Student: The target is TsaE, a tRNA threonylcarbamoyladenosine biosynthesis protein from Acetobacteraceae.

Target sequence: MQIRLDDQLATETLAALIADRCAPGDCLALSGGLGAGKSTFARAFLRHLAQDRQMEVPSPSFALVQPYETPKGAVHHYDLWRLDGPDALYELAWDEACEGIMLVEWPERAGDLLPEGALHLTFAPGDGEDSRVVDLTGWPEKRLTGLHP

Starting antibody Fv: VH: EVQLQESGPSLVKPSQTLSLTCSVTGDSVTSKPWSWIRKFPGNKLEYMGYISRTGKTRYHPSLKSRISITRDTSKNQHYLQLSSVTTEDTATYYCANVRLEYWGEGTLVTVSA VL: DIVLTQSPATLSVTPGDSVSLSCRASQSVGNSLHWYQQKSHESPRLLIKYATKLLSGIPSRFSGSGSGTDFTLSINSVETEDFGMYFCQQAQKFPRTFGGGTKLEIK

Computed backbone of the complex, before any changes:
Amino acid sequence: MQIRLDDQLATETLAALIADRCAPGDCLALSGGLGAGKSTFARAFLRHLAQDRQMEVPSPSFALVQPYETPKGAVHHYDLWRLDGPDALYELAWDEACEGIMLVEWPERAGDLLPEGALHLTFAPGDGEDSRVVDLTGWPEKRLTGLHP
Amino acid sequence: EVQLQESGPSLVKPSQTLSLTCSVTGDSVTSKPWSWIRKFPGNKLEYMGYISRTGKTRYHPSLKSRISITRDTSKNQHYLQLSSVTTEDTATYYCANVRLEYWGEGTLVTVSA
Amino acid sequence: DIVLTQSPATLSVTPGDSVSLSCRASQSVGNSLHWYQQKSHESPRLLIKYATKLLSGIPSRFSGSGSGTDFTLSINSVETEDFGMYFCQQAQKFPRTFGGGTKLEIK
């Protein structure tokens, strides 16, 4: 499923729509190059789940993981760019994170520890400066119904 | 300093259940995932499986019907059970953390009639 | 399962020689390959993590190289305490698997 996002607000709206469909045990795997919209999506997703539009969402690029408490339970935001290998996840609360909601950047670094039912979001530049295209795979189409405006 | 020590019988009869204990000192049994490894005669090593920090297990596919890894937090121990053993299960058994950085001393278990 | 093939099976050397031990994976393991030493009557000892990262306390004569499917453990100027078994182990895909080992022995 491919979705066109004309601007930053469209990216944030998609994040909120997906957040409404998430439950404990779900994993979102975010792919795409630098500046592809992953950070905008992640911030909006976490703020929506936490019901706090002003919440600080620091980058986990050095710590590799940032935990959050939300009305839907624990949420863990991972950036795995600097991960040494999949087995290093055992030092980063991965077992606990898999029981809640996970948001994972650079998911290929997790190897086979990435949940098989993860929703994969692949971001790419669109036609305009702030536009993006996102490709969604990994969830059955019935879970993706209504994600378009 | 983390220390691991295996204990249990050195001789088990075929068709019985092999039961081993790993005692953990210098760390909590719930602070890390823990694993079992065995070394067969002829120096072949096999990763048997692990128990996660939350108590979930993952087992080598060839052992999945016969293996159980459990833990007891009050005793700070984790356990291996391997059912329906044969002479092919004769090996030195080691406990370790899941990343295989800390190993117990190992215990030789012989399966013989 | 990912098969790791170590060669040679046995390497006979004189102390002071420099040696290389090979580990080949049946499919790519990235850099998630680790090297262990096991001496007689001892437990395995981790030497190198992630193909190239020497653990603290391991002598600098040990080094690792490679990625993907082909890996090498090198020992510059073998010392008498280095004799024993050497195993590679991959952690990219479950089940974790080990190579068959290389025995380093005195000539």

Tutor: All structures and binding effects here are inferred by computation, not measured.

Student: Numbering sequentially along each chain, how would heavy-chain Lys56Thr/Arg58Met with light-chain His34Phe/Arg96Ala change engagement with the target?

Tutor: It is predicted to weaken engagement greatly. In the starting design, heavy-chain Lys56 and Arg58 form salt bridges with the target's Glu99 and Asp112, light-chain His34 hydrogen-bonds to its Asp87, and light-chain Arg96 grazes its Asp87 and Tyr90. The candidate has no reliable pose. Removing so much positive charge opposite an acidic surface is a likely cause.

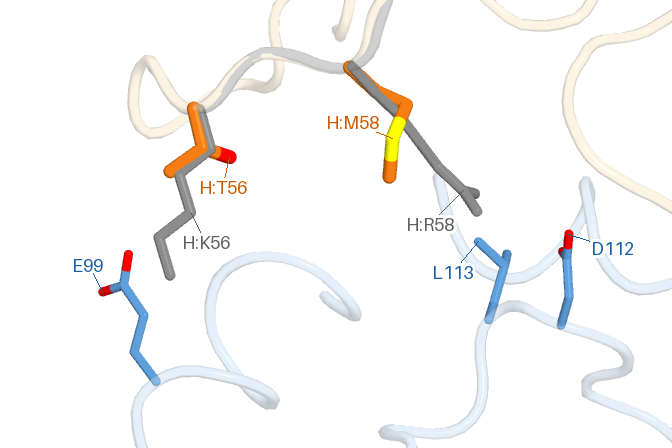
Heavy-chain Arg58Met/Lys56Thr, laid onto the earlier pose near target Glu99, Asp112 and Leu113, with old side chains gray, new ones orange and target residues blue. Only one of the repeated predictions is pictured each time, with dashes for its possible hydrogen bonds; the text counts only contacts that most of the models share.

Student: Can heavy-chain Thr54His with light-chain Ser32Thr/Tyr50Asp/Lys53Tyr be regarded as beneficial?

Tutor: No, it is predicted to be highly detrimental, with no dependable placement. In the incumbent, the best design so far, heavy-chain Thr54 hydrogen-bonds to target Glu99. Light-chain Tyr50 lies against target Asp84, Gly85 and Asp87, and light-chain Lys53 pairs with Asp84. Swapping that ring for a carboxylate may repel the aspartates, though no mutation is isolated.

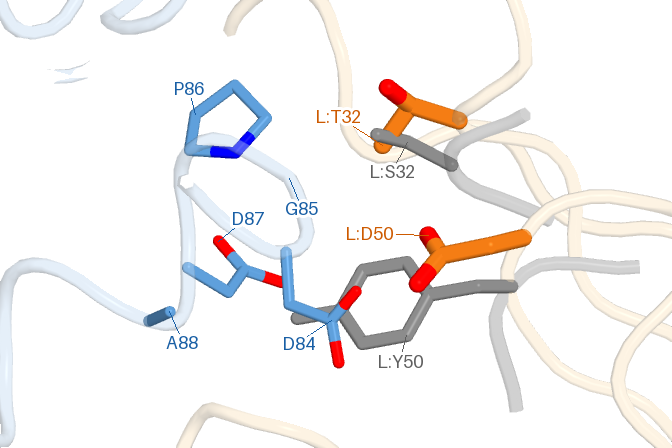
Light-chain Tyr50Asp/Ser32Thr beside target residues Asp84 through Ala88.

Student: Choose one label for heavy-chain Arg58Val: beneficial, detrimental or neutral.

Tutor: Detrimental, by prediction. The arginine in CDR-H2 reaches target Asp112, whereas valine is short and uncharged, and the model no longer settles on a pose. Since this mutation comes alone, it suggests that the salt bridge helps anchor the antibody.

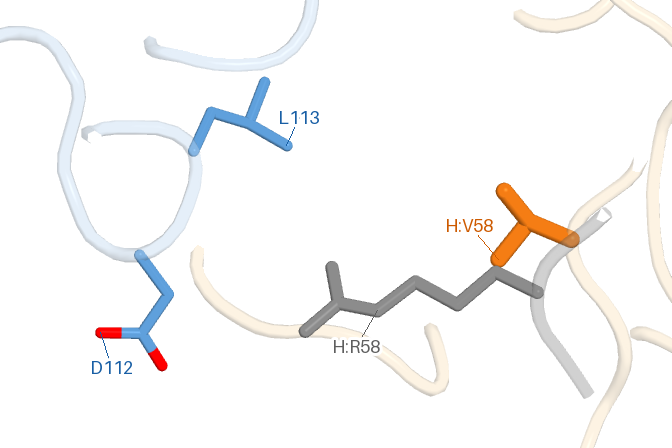
Heavy-chain Arg58Val near target Asp112 and Leu113.

Student: Imagine the incumbent with heavy-chain Arg53Tyr/Thr54Tyr and light-chain Ser32Arg/Tyr50Ser. How would its affinity compare?

Tutor: Predicted affinity is lower, and the antibody docks differently. Heavy-chain Arg53 gives up its salt bridge with target Glu96, and both new tyrosines make backbone hydrogen bonds with target Glu91 instead. Light-chain Arg32 meets target Cys98, while light-chain Ser50 keeps none of the tyrosine's contacts. The new arrangement apparently fails to repay those losses.

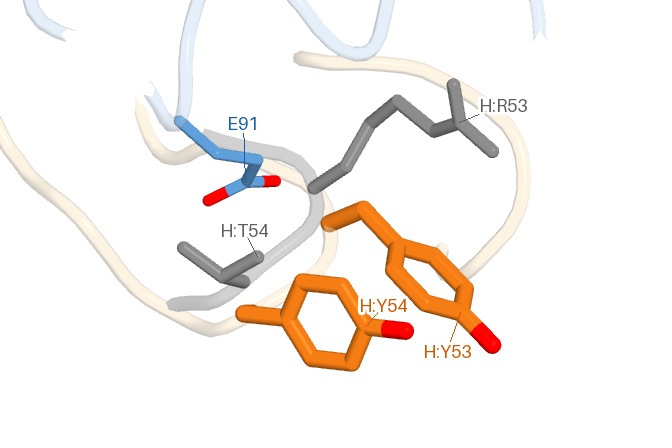
Heavy-chain Arg53Tyr/Thr54Tyr near target Glu91, with the old binder laid onto the new pose.

Student: True or false: light-chain Asn31Lys makes the antibody a weaker binder.

Tutor: False, it is predicted to bind more strongly, and this candidate becomes the incumbent. The asparagine in CDR-L1 only brushes target Asp84, the lysine has no stable contact, and light-chain Tyr50 loses touch with target Gly85. The contacts don't explain the gain, although longer-range attraction to the acidic surface might.

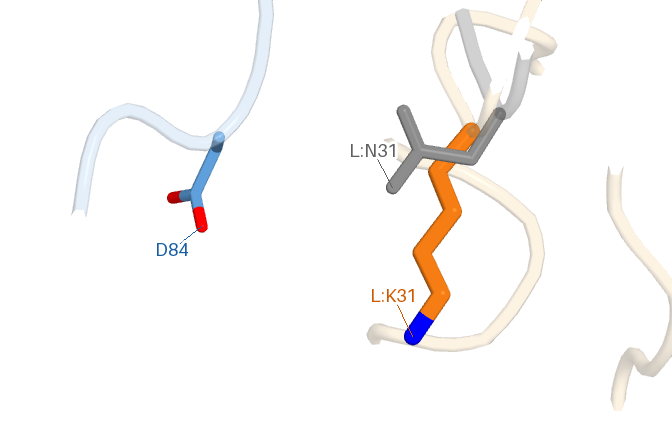
Light-chain Asn31Lys near target Asp84.

Student: How would heavy-chain Pro33Tyr change engagement?

Tutor: Predicted engagement is about the same, so the incumbent stays. Like the proline, this CDR-H1 tyrosine rests on target Tyr90, but it also reaches target Asp95 and hydrogen-bonds to its backbone. Heavy-chain Ser52 and Thr54 gain hydrogen bonds to Asp95, while heavy-chain Tyr50 loses its bond to Tyr90 and Arg53 its backbone bond to Asp95. The gains and losses seem to cancel.

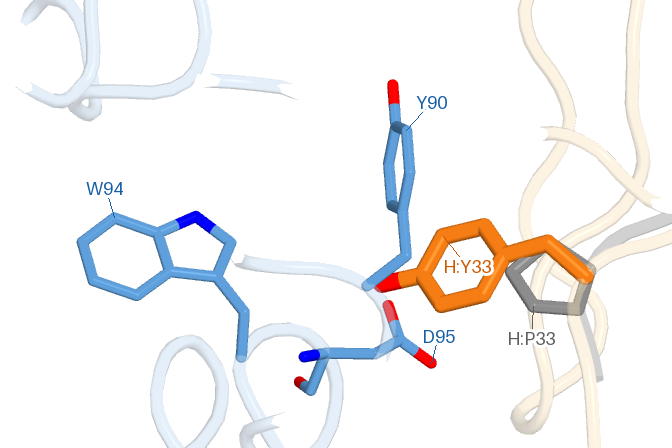
Heavy-chain Pro33Tyr with target Tyr90, Trp94 and Asp95.

Student: Is heavy-chain Pro33Glu/Arg53Tyr/Lys56Val/Arg99Phe beneficial?

Tutor: No, the prediction is much worse, with no trustworthy pose. The incumbent's Arg53 pairs with target Glu96, and its Arg99 in CDR-H3 with target Asp87 and Glu91, while its Lys56 only skims target Glu99. Removing all three and adding a glutamate probably spoils the charge match.

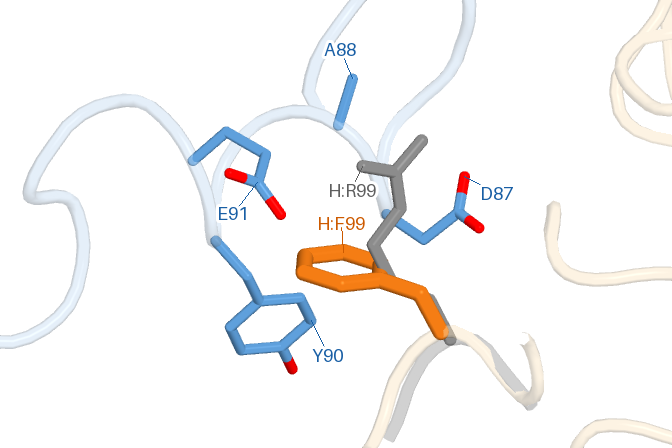
Heavy-chain Arg99Phe, laid onto the earlier pose among target Asp87, Ala88, Tyr90 and Glu91.

Student: Which label fits light-chain Phe94Ala: beneficial, detrimental or neutral?

Tutor: Detrimental, according to the prediction. This CDR-L3 position keeps its backbone hydrogen bond to target Asp112, and the alanine even nestles against that residue. The contacts therefore leave the loss unexplained; perhaps the ring supports the loop's shape.

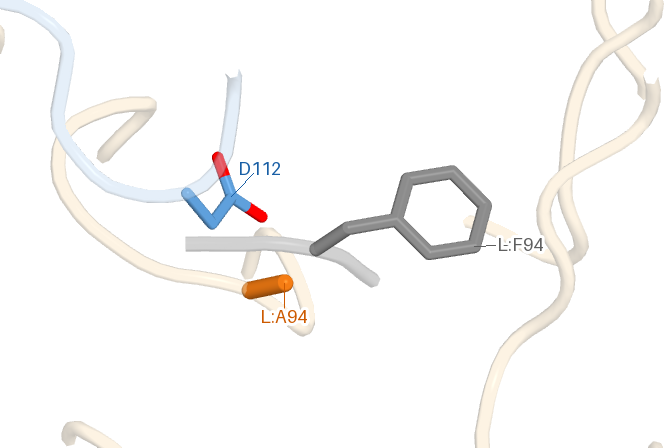
Light-chain Phe94Ala beside target Asp112.

Student: Suppose the incumbent gains heavy-chain Thr54Asp/Val98Thr/Arg99Ala and light-chain Ser32Asn. How would affinity compare?

Tutor: It is predicted to be far lower, and the placement becomes uncertain. Heavy-chain Thr54 sits among target Asp95, Glu96 and Glu99, an unpromising spot for another acid. Heavy-chain Val98, which lies against target Tyr90, turns polar, and Ala99 cannot make the arginine's salt bridges. Any of these could contribute.

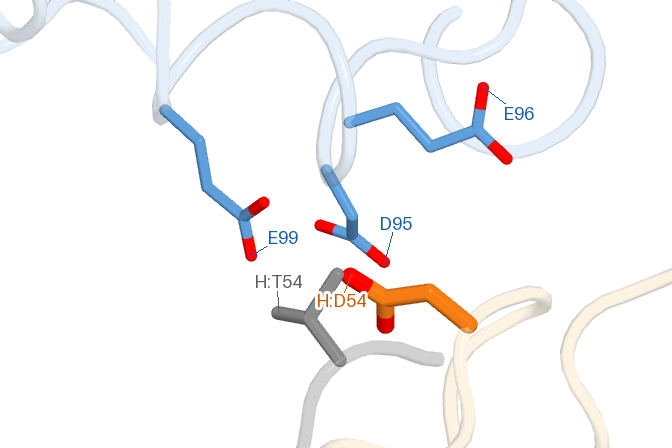
Heavy-chain Thr54Asp among target Asp95, Glu96 and Glu99.

Student: True or false: heavy-chain Ser52Gly/Arg99Glu with light-chain Tyr50Lys/Phe94Trp weakens binding.

Tutor: True, predicted binding is much weaker, and no convincing pose emerges. Heavy-chain Glu99 reverses the charge facing target Asp87 and Glu91, and heavy-chain Gly52 lacks the side chain that touched target Asp95. Light-chain Lys50 suits the neighbourhood in charge, but sacrifices the ring lying on target Asp84 and Asp87. The effects cannot be separated.

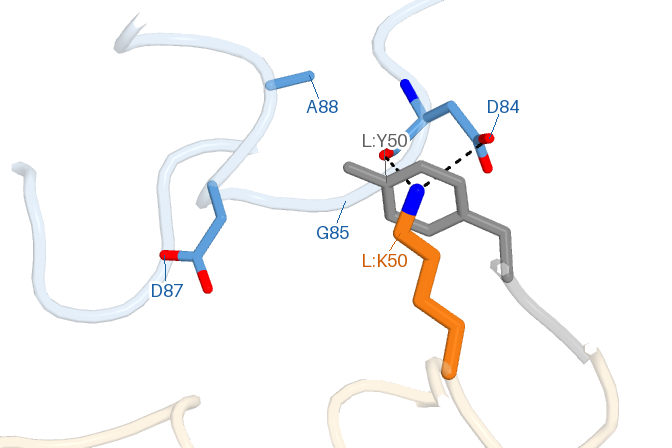
Light-chain Tyr50Lys near target Asp84, Gly85, Asp87 and Ala88.

Student: What would light-chain Gln92Glu do to engagement?

Tutor: It leaves predicted engagement essentially unchanged, and the incumbent stays. Both side chains rest on target Pro86. They are similar in shape and proline is uncharged, which may be why an acid is tolerated here.

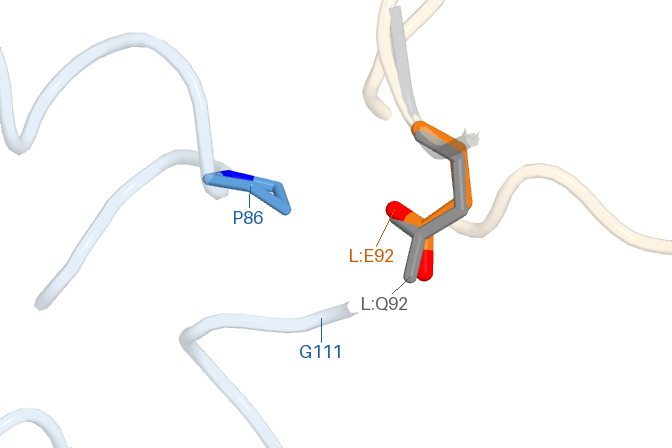
Light-chain Gln92Glu with target Pro86 and Gly111.

Student: Does light-chain Tyr50Phe/Lys53Glu/Phe94Tyr/Arg96Asn count as beneficial?

Tutor: No, it is predicted to be inconsequential. Phe50 loses the tyrosine's hydrogen bonds but lies against target Asp84, Asp87 and Ala88, and light-chain Ser32 picks up a hydrogen bond to Asp87. Tyr94 keeps the backbone bond to target Asp112, and Asn96 makes no lasting contact. Glu53 replaces a salt bridge with like charge near Asp84, so that pairing seems dispensable, at least in this combination.

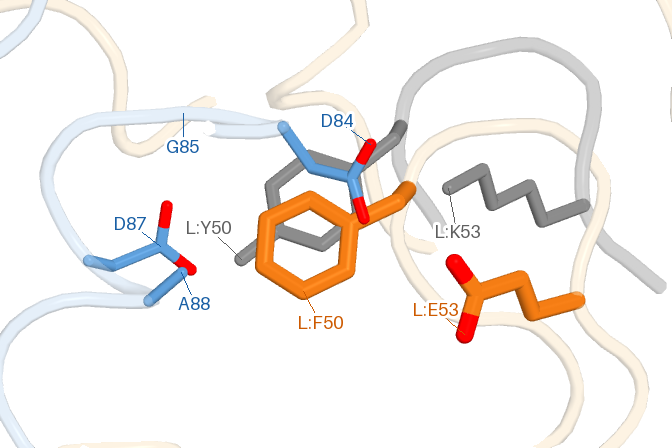
Light-chain Tyr50Phe/Lys53Glu near target Asp84, Gly85, Asp87 and Ala88.

Student: Beneficial, detrimental or neutral: heavy-chain Tyr50Phe/Ser52Pro/Thr54Asn with light-chain Ala91Arg?

Tutor: Strongly detrimental in the prediction, with no credible pose. Heavy-chain Phe50 lacks the hydroxyl that bonded to target Tyr90, and Pro52 may distort CDR-H2 beside target Asp95. Light-chain Ala91 sits against target Asp87, where arginine could be too bulky despite its attractive charge. Which matters most is unresolved.

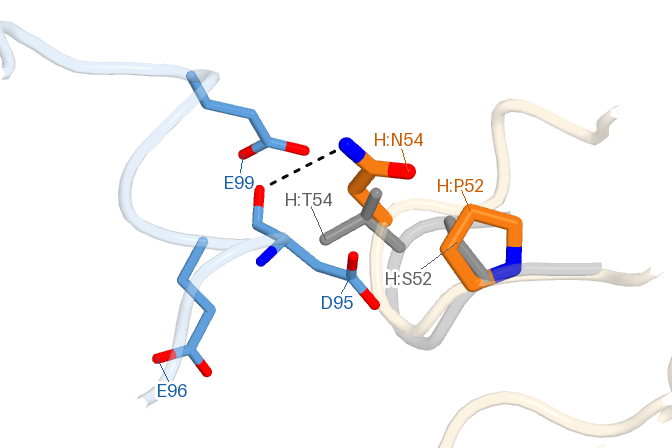
Heavy-chain Thr54Asn/Ser52Pro near target Asp95, Glu96 and Glu99.

Student: Picture the incumbent with heavy-chain Pro33Tyr and light-chain Ala91Ser/Gln92Glu/Arg96His. How would affinity compare?

Tutor: Predicted affinity is higher, making this the new incumbent. Heavy-chain Tyr33, Ser52 and Thr54 again hydrogen-bond to target Asp95, while heavy-chain Arg53 loses its bond there and Thr54 its bond to target Glu99. Light-chain Ser91 gains a hydrogen bond to target Asp87 as light-chain His34 loses one. Light-chain Glu92 stays on target Pro86, and His96 just grazes target Tyr90. Pro33Tyr and Gln92Glu are each neutral alone, so the gain may come from the other mutations or from the combination.

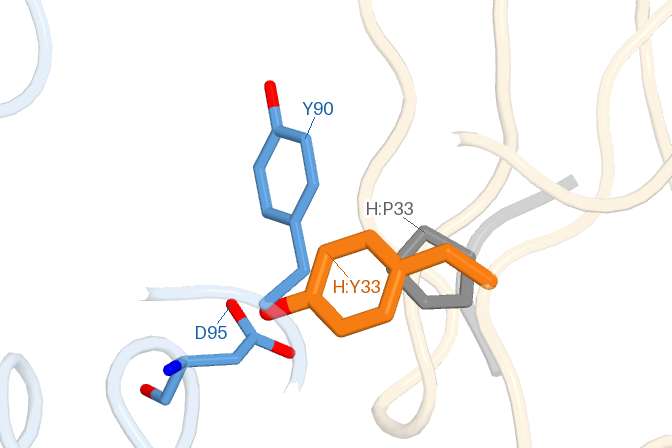
Heavy-chain Pro33Tyr with target Tyr90 and Asp95.

Student: True or false: heavy-chain Arg99Ile makes it a weaker binder.

Tutor: True, it is predicted to be weaker. The arginine lies against target Asp87 and Glu91 and forms a salt bridge with Asp87, while isoleucine makes only glancing contact. Heavy-chain Glu101 no longer sits close to Glu91, but that relief apparently doesn't compensate. A long, basic side chain seems to matter here.

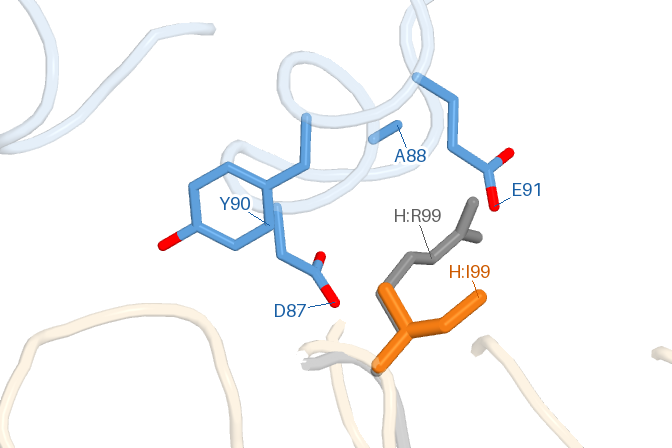
Heavy-chain Arg99Ile among target Asp87, Ala88, Tyr90 and Glu91.

Student: Which design comes out best?

Tutor: The one carrying heavy-chain Pro33Tyr and light-chain Asn31Lys/Ala91Ser/Gln92Glu/Arg96His. It is predicted to bind far better than the start, with moderate confidence in its interface.

Final sequence: VH: EVQLQESGPSLVKPSQTLSLTCSVTGDSVTSKYWSWIRKFPGNKLEYMGYISRTGKTRYHPSLKSRISITRDTSKNQHYLQLSSVTTEDTATYYCANVRLEYWGEGTLVTVSA VL: DIVLTQSPATLSVTPGDSVSLSCRASQSVGKSLHWYQQKSHESPRLLIKYATKLLSGIPSRFSGSGSGTDFTLSINSVETEDFGMYFCQQSEKFPHTFGGGTKLEIK

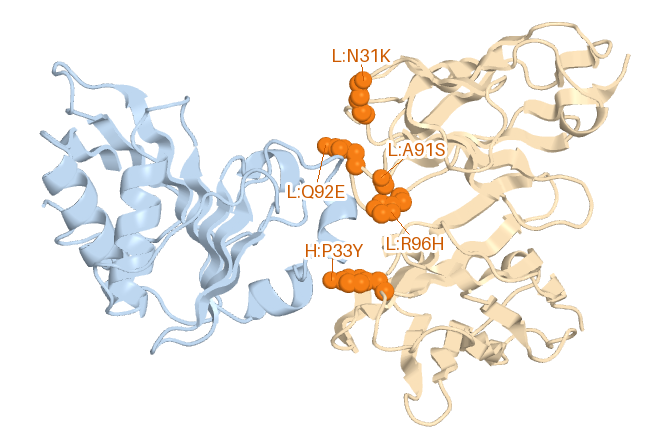
The final complex, with the target pale blue, the binder pale orange and side chains that differ from the start as orange spheres.

Student: What does this target want from a binder?

Tutor: The predictions favor basic and hydroxyl-bearing side chains against its acidic surface. Single mutations give the clearest support to heavy-chain Arg58 facing target Asp112, heavy-chain Arg99 facing target Asp87 and Glu91, a ring at light-chain 94, and lysine at light-chain 31.

With less direct evidence, they favor heavy-chain Tyr33, Tyr50 and Val98 around target Tyr90, small polar heavy-chain Ser52 and Thr54 at target Asp95, and heavy-chain Arg53 and Lys56 opposite target Glu96 and Glu99. Target Asp87 suits an aromatic at light-chain 50 and a small residue at light-chain 91.

They disfavor stripping the anchoring arginines, shrinking those light-chain rings, or placing acids at heavy-chain 54, heavy-chain 99 or light-chain 50, though those acids appear only in combinations. Negative charge is not always costly: light-chain 92 tolerates it, as does light-chain 53 alongside other mutations.